The surface this antibody covered belonged to a bacterial DUF2203 family protein. It took in a loop of aromatic and acidic residues, the helical faces beside it, and another loop near the C-terminus.

The target sequence: MPRRHFTPKQANRTLPLVRRIAADILAAGDELRSLGETPPAESVQALRQRIRDLMDELESIGCSWRDWDFETGLVDFPARIDGRPVLLCWRSDEETITWYHTPEGGYAARRPIPADLL

The starting antibody Fv: VH: QVQLPESGPRLVKPSETLSLTCSVSGESINLLGRHYTWIRQHPGKGLEWIGNINVLDMTAYSPSLKTRLTISIDTSKNQFYLRLNSATAADTAVYYCARMIRVTKKGLKIPEADPVWGQGTTVTVSS VL: DIVMTQSPLSLPVTPGEPASISCRSSQSSPEEKAPKYLDWYLQKPGQSPQLLIYLVSKRASGVPDRFSGSGSGTYFTLKISRVEAEDVGVYYCMQDLNDFFTFGQGTKVEIK

Backbone model:
Amino acid sequence: MPRRHFTPKQANRTLPLVRRIAADILAAGDELRSLGETPPAESVQALRQRIRDLMDELESIGCSWRDWDFETGLVDFPARIDGRPVLLCWRSDEETITWYHTPEGGYAARRPIPADLL
Amino acid sequence: QVQLPESGPRLVKPSETLSLTCSVSGESINLLGRHYTWIRQHPGKGLEWIGNINVLDMTAYSPSLKTRLTISIDTSKNQFYLRLNSATAADTAVYYCARMIRVTKKGLKIPEADPVWGQGTTVTVSS
Amino acid sequence: DIVMTQSPLSLPVTPGEPASISCRSSQSSPEEKAPKYLDWYLQKPGQSPQLLIYLVSKRASGVPDRFSGSGSGTYFTLKISRVEAEDVGVYYCMQDLNDFFTFGQGTKVEIK
């Protein structure tokens, strides 16, 4: 399916919704961790399904969950800067979306979004 | 005590699918933060990362293999799998599965135990 | 495309002498306080690889003090203060960036 692309302003306007979904994902992750090393199978499956449904909700908005640690929440938004495809990068402890990276460089290579685009 | 034996056919014909299973024992794959990984080593060469998967079916694939590659997980069997379509002689290698560590953005090592590698299985792609 | 470049590729050593292996990443992280994800592995002859160092400088469980790691930015070093015969094998640096792993090409350490 064609991917939605965001401007930085559009991504920041969606952030109130995205923030709520991210908080729910992190809360479900905390619950899953609280079950310990030998958790009940049904509890694990229910929490996995809830997290998957929430991640799918992000995809339906056009963005993607990127935090494999489930500690801080990391969400990427497809965008273009200077005509090139990039990903706007939001970490859930950040007030707004102000970083971006290339698909190849990922989170580790993120840079500030030029101020005139915010 | 944690073990990750690899299994699957050791001989694969060109154009067919290379399929391997990693059976995890001594730990559950149902926990967050664990990376389950495929790595290969061509004869006389270095290590090449193939891809990662976690309990939520999140995957990361080597760009050079991405178009032919599927990694999947079955949490009920405590197993994860490698499928590499359209095999060629260049895919001949020792294949390892591993449970890797990750350091979180807050500096936490997950899991606390060191990574565990399987013993490796040789797959030959030949007529 | 992240590339990890090791030097040297072959390192003959005399037991008791120090050894040093370098690893350079083609990518740096502009975010100053982000953790640096750089690991070192040793693959002894006939064995699966084993972790020596993670987070640039932290020793894995059971790894002797003669192994140390350092570095920042794109340049990282593994040092062995006094090489022992059991230290032979191929050493790999590995970087975990965004759940993508990249190995260096390996450095073969052998007794001369």

All structures and outcomes here were computed, and none was tested in the laboratory. Antibody residues carry VH or VL and are numbered sequentially along each chain; residues without that label belong to the target.

At the start, VH gathered around Trp68 and Phe70 and reached the helix bearing Arg48, while VL lay along Gly105 to Arg110. Each round edited the best design so far.

The first round, VH Thr104Ser, was predicted to leave binding about the same. In CDR-H3, threonine had rested against Asp69 and Glu71 and hydrogen-bonded to the latter. Serine kept only the hydrogen bond, suggesting that the methyl group added little. The edit was not kept.

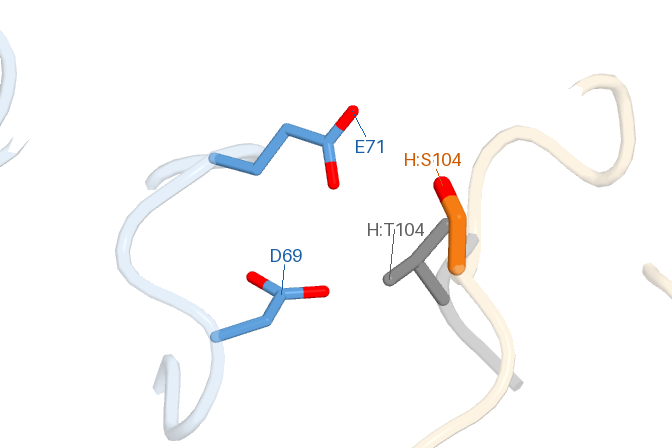
VH Thr104Ser beside Asp69 and Glu71, with the old side chain gray, the new one orange and target residues blue. These views use one predicted model apiece and draw its polar contacts as dashes; only those that persist from model to model count as bonds in the text.

VL Asn98Lys, in CDR-L3, made no appreciable difference to predicted binding. Asparagine had hydrogen-bonded to the backbone of Gly105, Tyr107 and Ala108; lysine simply leaned on Tyr107. The antibody also shifted, and new contacts, including a salt bridge from VH Lys106 to Asp30, may have offset the loss. Asparagine stayed.

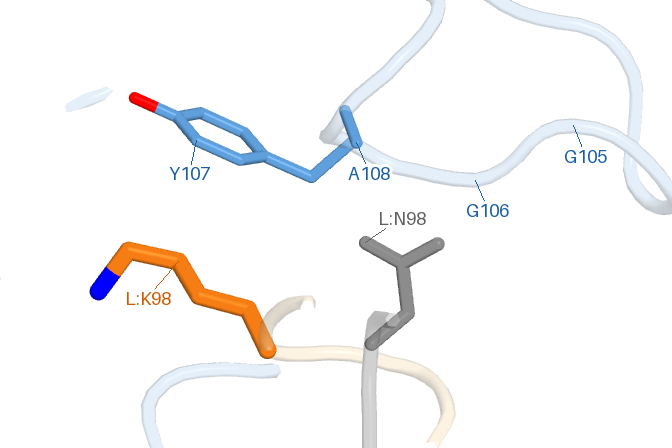
VL Asn98Lys with Gly105, Gly106, Tyr107 and Ala108.

Next came VH Arg102Ile, which was predicted to impair binding and was dropped. Arginine had made no lasting contact with the target, and isoleucine only grazed Asp69, so the local contacts offered little explanation. Removing a positive charge near an acidic loop may have mattered.

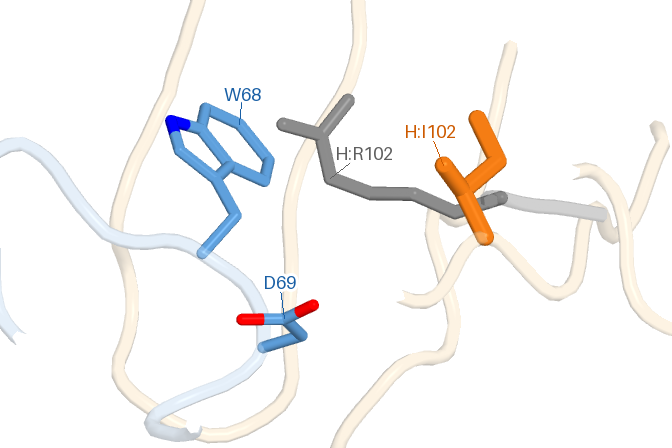
VH Arg102Ile near Trp68 and Asp69.

In round four, VH Leu32Ser was predicted to impair binding severely. This CDR-H1 leucine had nestled against the target's Gly29, Leu32 and Phe70. Serine still touched the target's Leu32 and hydrogen-bonded to Arg33 and the Gly29 backbone, but lost Phe70. Polar bonds apparently could not replace a well-filled hydrophobic patch, and leucine was retained.

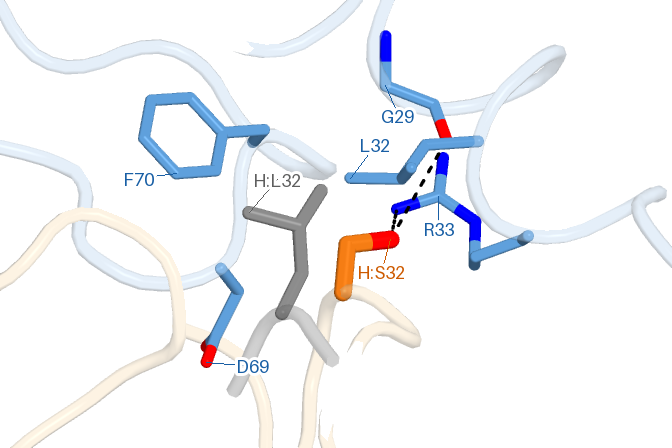
VH Leu32Ser with the target's Gly29, Leu32, Arg33, Asp69 and Phe70.

At the same position, VH Leu32Tyr was predicted to impair binding. The ring lay against the target's Leu32 and Arg33, giving up Gly29 and Phe70. Both a smaller and a larger residue had now lost Phe70, suggesting that leucine's nonpolar, branched shape suited this spot. Tyrosine was discarded.

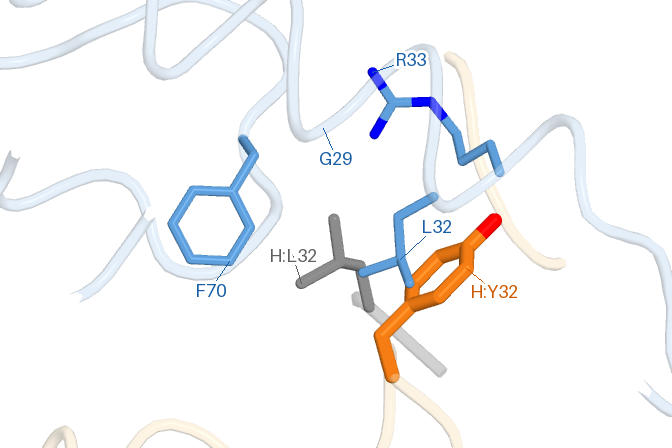
VH Leu32Tyr with the target's Gly29, Leu32, Arg33 and Phe70.

With VH Ala60Ile, predicted binding was essentially unchanged. Alanine and isoleucine both touched Trp68, so the extra bulk found no new partner, while VL Asp99 lost its hydrogen bond to that tryptophan. Alanine remained.

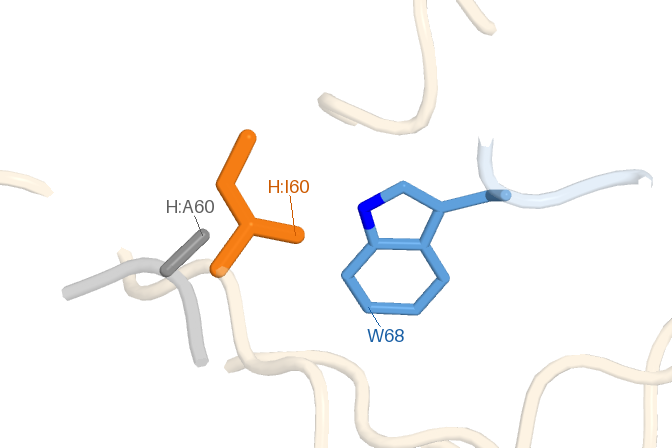
VH Ala60Ile beside Trp68.

Round seven tried VL Glu31Tyr, and predicted binding held level. Glutamate in CDR-L1 had formed salt bridges with Arg91 and Arg110, whereas tyrosine settled against Trp99 and Pro112. This looked like an even trade of charge pairing for ring packing, and it was not adopted.

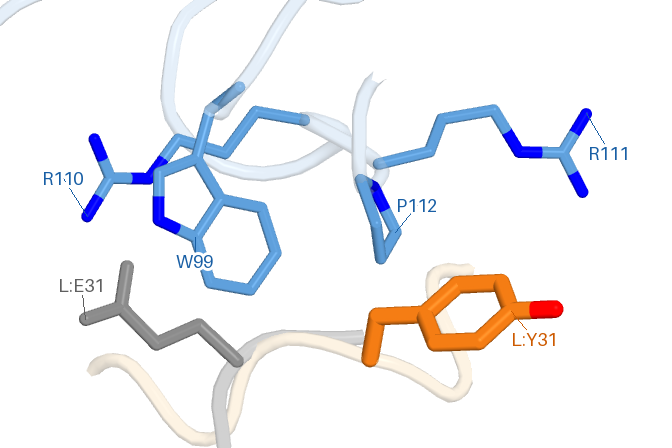
VL Glu31Tyr with Trp99, Arg110, Arg111 and Pro112, the old binder overlaid on the new pose.

The pair VH Arg34Tyr/VL Ser29Leu was predicted to impair binding. The arginine had formed a salt bridge with Glu37, and the serine a hydrogen bond with the Ala108 backbone. Neither replacement found a stable contact. Either loss could have been responsible, and both edits were set aside.

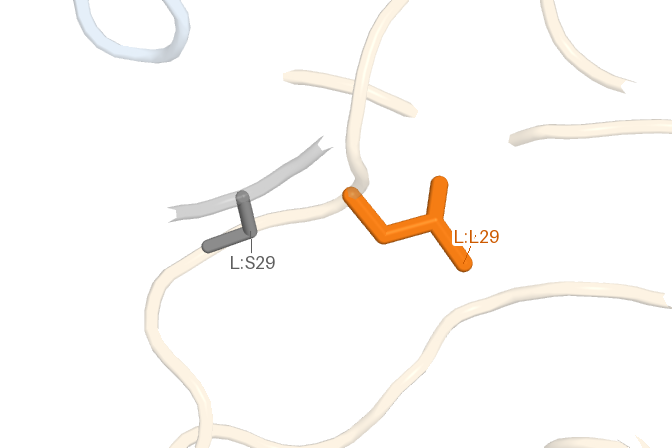
VL Ser29Leu, the old binder overlaid on the new pose, with no target residue near enough to draw.

VL Asp99Phe followed and was predicted to impair binding. Aspartate had both touched Trp68 and hydrogen-bonded to it; phenylalanine kept only the touch. That bond had also vanished in rounds with no net change, so it was unlikely to be the whole explanation. The lost charge, or looser VH Thr104 packing against Asp69 and Glu71, may have contributed. Aspartate stayed.

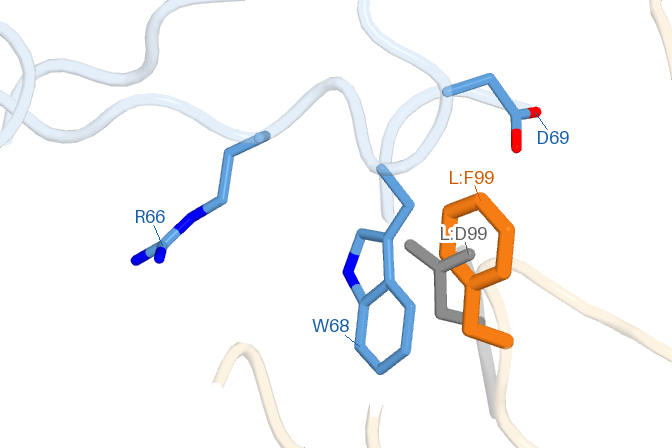
VL Asp99Phe with Arg66, Trp68 and Asp69.

Round ten, VH Leu56Trp/VL Ser29Tyr, was predicted to impair binding. Tryptophan met Arg48, Ile51 and Phe70 just as leucine had, but VH Leu32 and VH Met58 came away from Phe70, perhaps crowded by the large ring. Tyrosine meanwhile forfeited serine's bond to the Ala108 backbone. The effects could not be separated, and the starting antibody remained the best design so far.

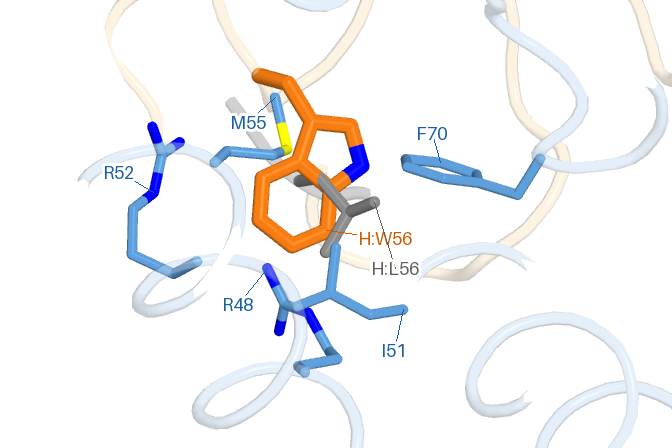
VH Leu56Trp with Arg48, Ile51, Arg52, Met55 and Phe70.

Then came VH Leu56Met, which was predicted to improve binding. Methionine preserved this CDR-H2 position's contacts with Arg48, Ile51 and Phe70 and extended to Arg52, while VH Met58 picked up Trp65. A longer, flexible, unbranched side chain plausibly followed the helix more closely without displacing its neighbours. The edit was carried forward.

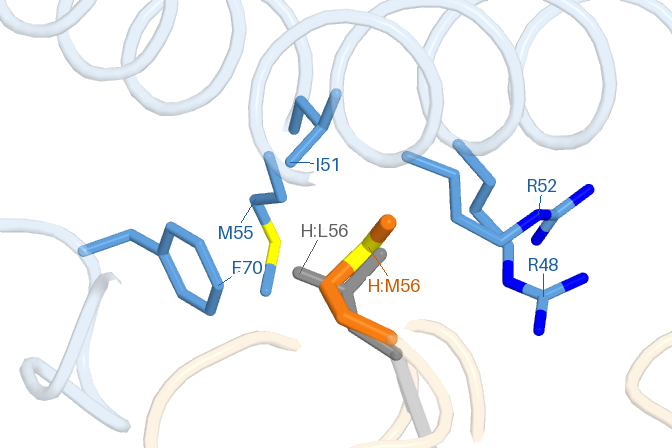
VH Leu56Met with Arg48, Ile51, Arg52, Met55 and Phe70.

On that background, VH Asn52Lys was predicted to improve binding. Lysine lay against Trp68, as asparagine had, so the contact changes were elsewhere: among the gains, VH Met56 reached Met55 and VH Arg102 formed a salt bridge with Asp69, although some other polar contacts lapsed. Lysine's long chain and positive charge may have suited an aromatic ring flanked by aspartates. This became the best design so far.

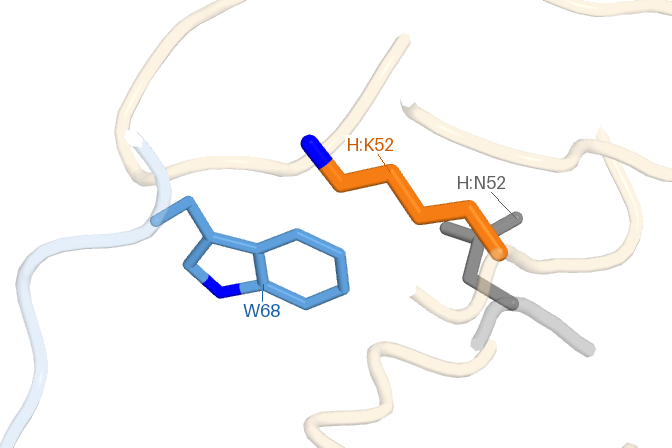
VH Asn52Lys beside Trp68.

VH Lys105Glu reversed a charge in CDR-H3 and left predicted binding much as it was. Lysine had only brushed Glu71, and glutamate made no persistent contact, as one might expect at the fringe of an interface. The edit was not taken up.

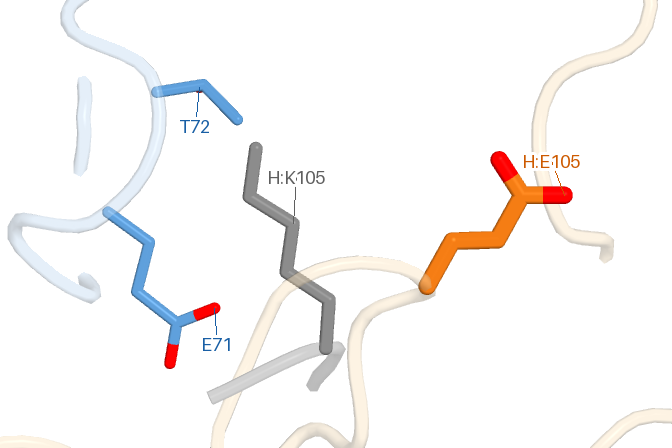
VH Lys105Glu near Glu71 and Thr72.

Next door, VH Thr104Arg had little effect on predicted binding. Threonine's packing against Asp69 and Glu71 and its hydrogen bond to Glu71 gave way to a glancing contact with that glutamate. Even the bond that serine had preserved therefore seemed dispensable. Threonine was left in place.

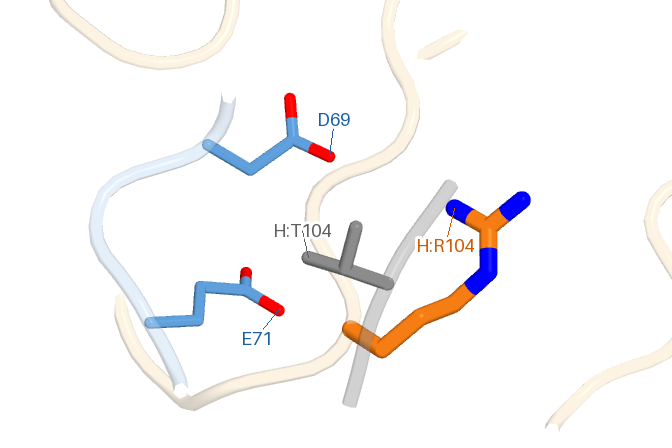
VH Thr104Arg beside Asp69 and Glu71.

In round fifteen, VH Val55Leu/VL Asn98Leu was predicted to improve binding. VH Leu55 kept valine's packing and backbone hydrogen bond with Arg48. VL Leu98 exchanged asparagine's bonds to the backbone of Gly105, Tyr107 and Ala108 for nonpolar contact with Trp68 and Tyr107. Covering those rings was a plausible source of the gain, but neither edit was tried alone, so the credit belonged to the pair. Both were kept.

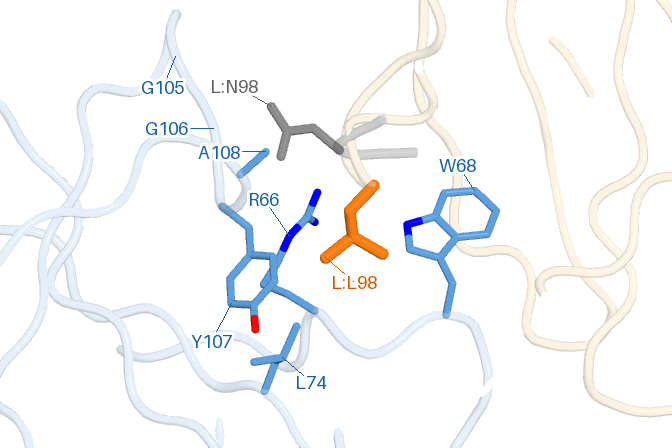
VL Asn98Leu with Arg66, Trp68, Leu74 and Gly105 to Ala108.

The best design overall thus carried VH Asn52Lys/Val55Leu/Leu56Met and VL Asn98Leu, which together were predicted to improve binding greatly over the start, with a confidently modelled interface.

Its sequence: VH: QVQLPESGPRLVKPSETLSLTCSVSGESINLLGRHYTWIRQHPGKGLEWIGKINLMDMTAYSPSLKTRLTISIDTSKNQFYLRLNSATAADTAVYYCARMIRVTKKGLKIPEADPVWGQGTTVTVSS VL: DIVMTQSPLSLPVTPGEPASISCRSSQSSPEEKAPKYLDWYLQKPGQSPQLLIYLVSKRASGVPDRFSGSGSGTYFTLKISRVEAEDVGVYYCMQDLLDFFTFGQGTKVEIK

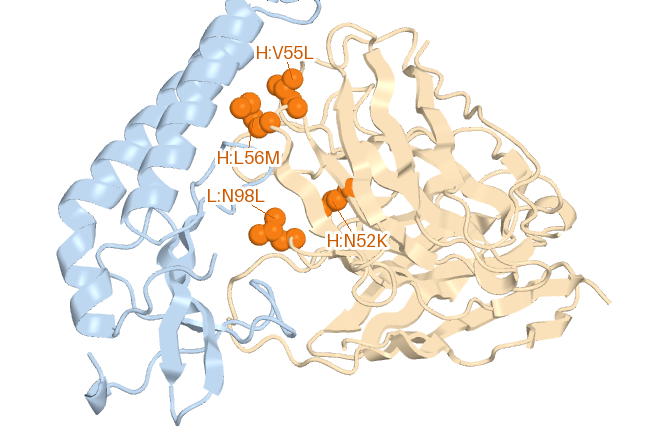
The whole final complex, with the target pale blue, the antibody pale orange and the side chains that differ from the start as orange spheres.

So what did this target want from a binder? The predictions favored a close fit around Trp68 and Phe70. Trp68 was surrounded by VH His35, VH Lys52, VH Asn54, VH Met58, VH Ala60 and VL Leu98, with lysine preferred over asparagine at VH 52. Phe70 and the adjoining helices were best served by medium-sized nonpolar side chains: leucine at VH 32 and methionine at VH 56. Leucines at VH 55 and VL 98 were favored together.

Around that core, the predictions supported keeping arginine at VH 102, near Asp69, and aspartate at VL 99, which ended up paired with Arg66. The case for a small hydrogen-bonding serine at VL 29 and for arginine at VH 34 was less certain, since they were changed only in pairs. The substitutions tried at VH 60, VH 104, VH 105 and VL 31 were tolerated without benefit.

Above all, the predictions argued against a small polar residue at VH 32. They also disfavored aromatic replacements at VH 32 and VL 99, and possibly at VH 56, where added bulk reached nothing new.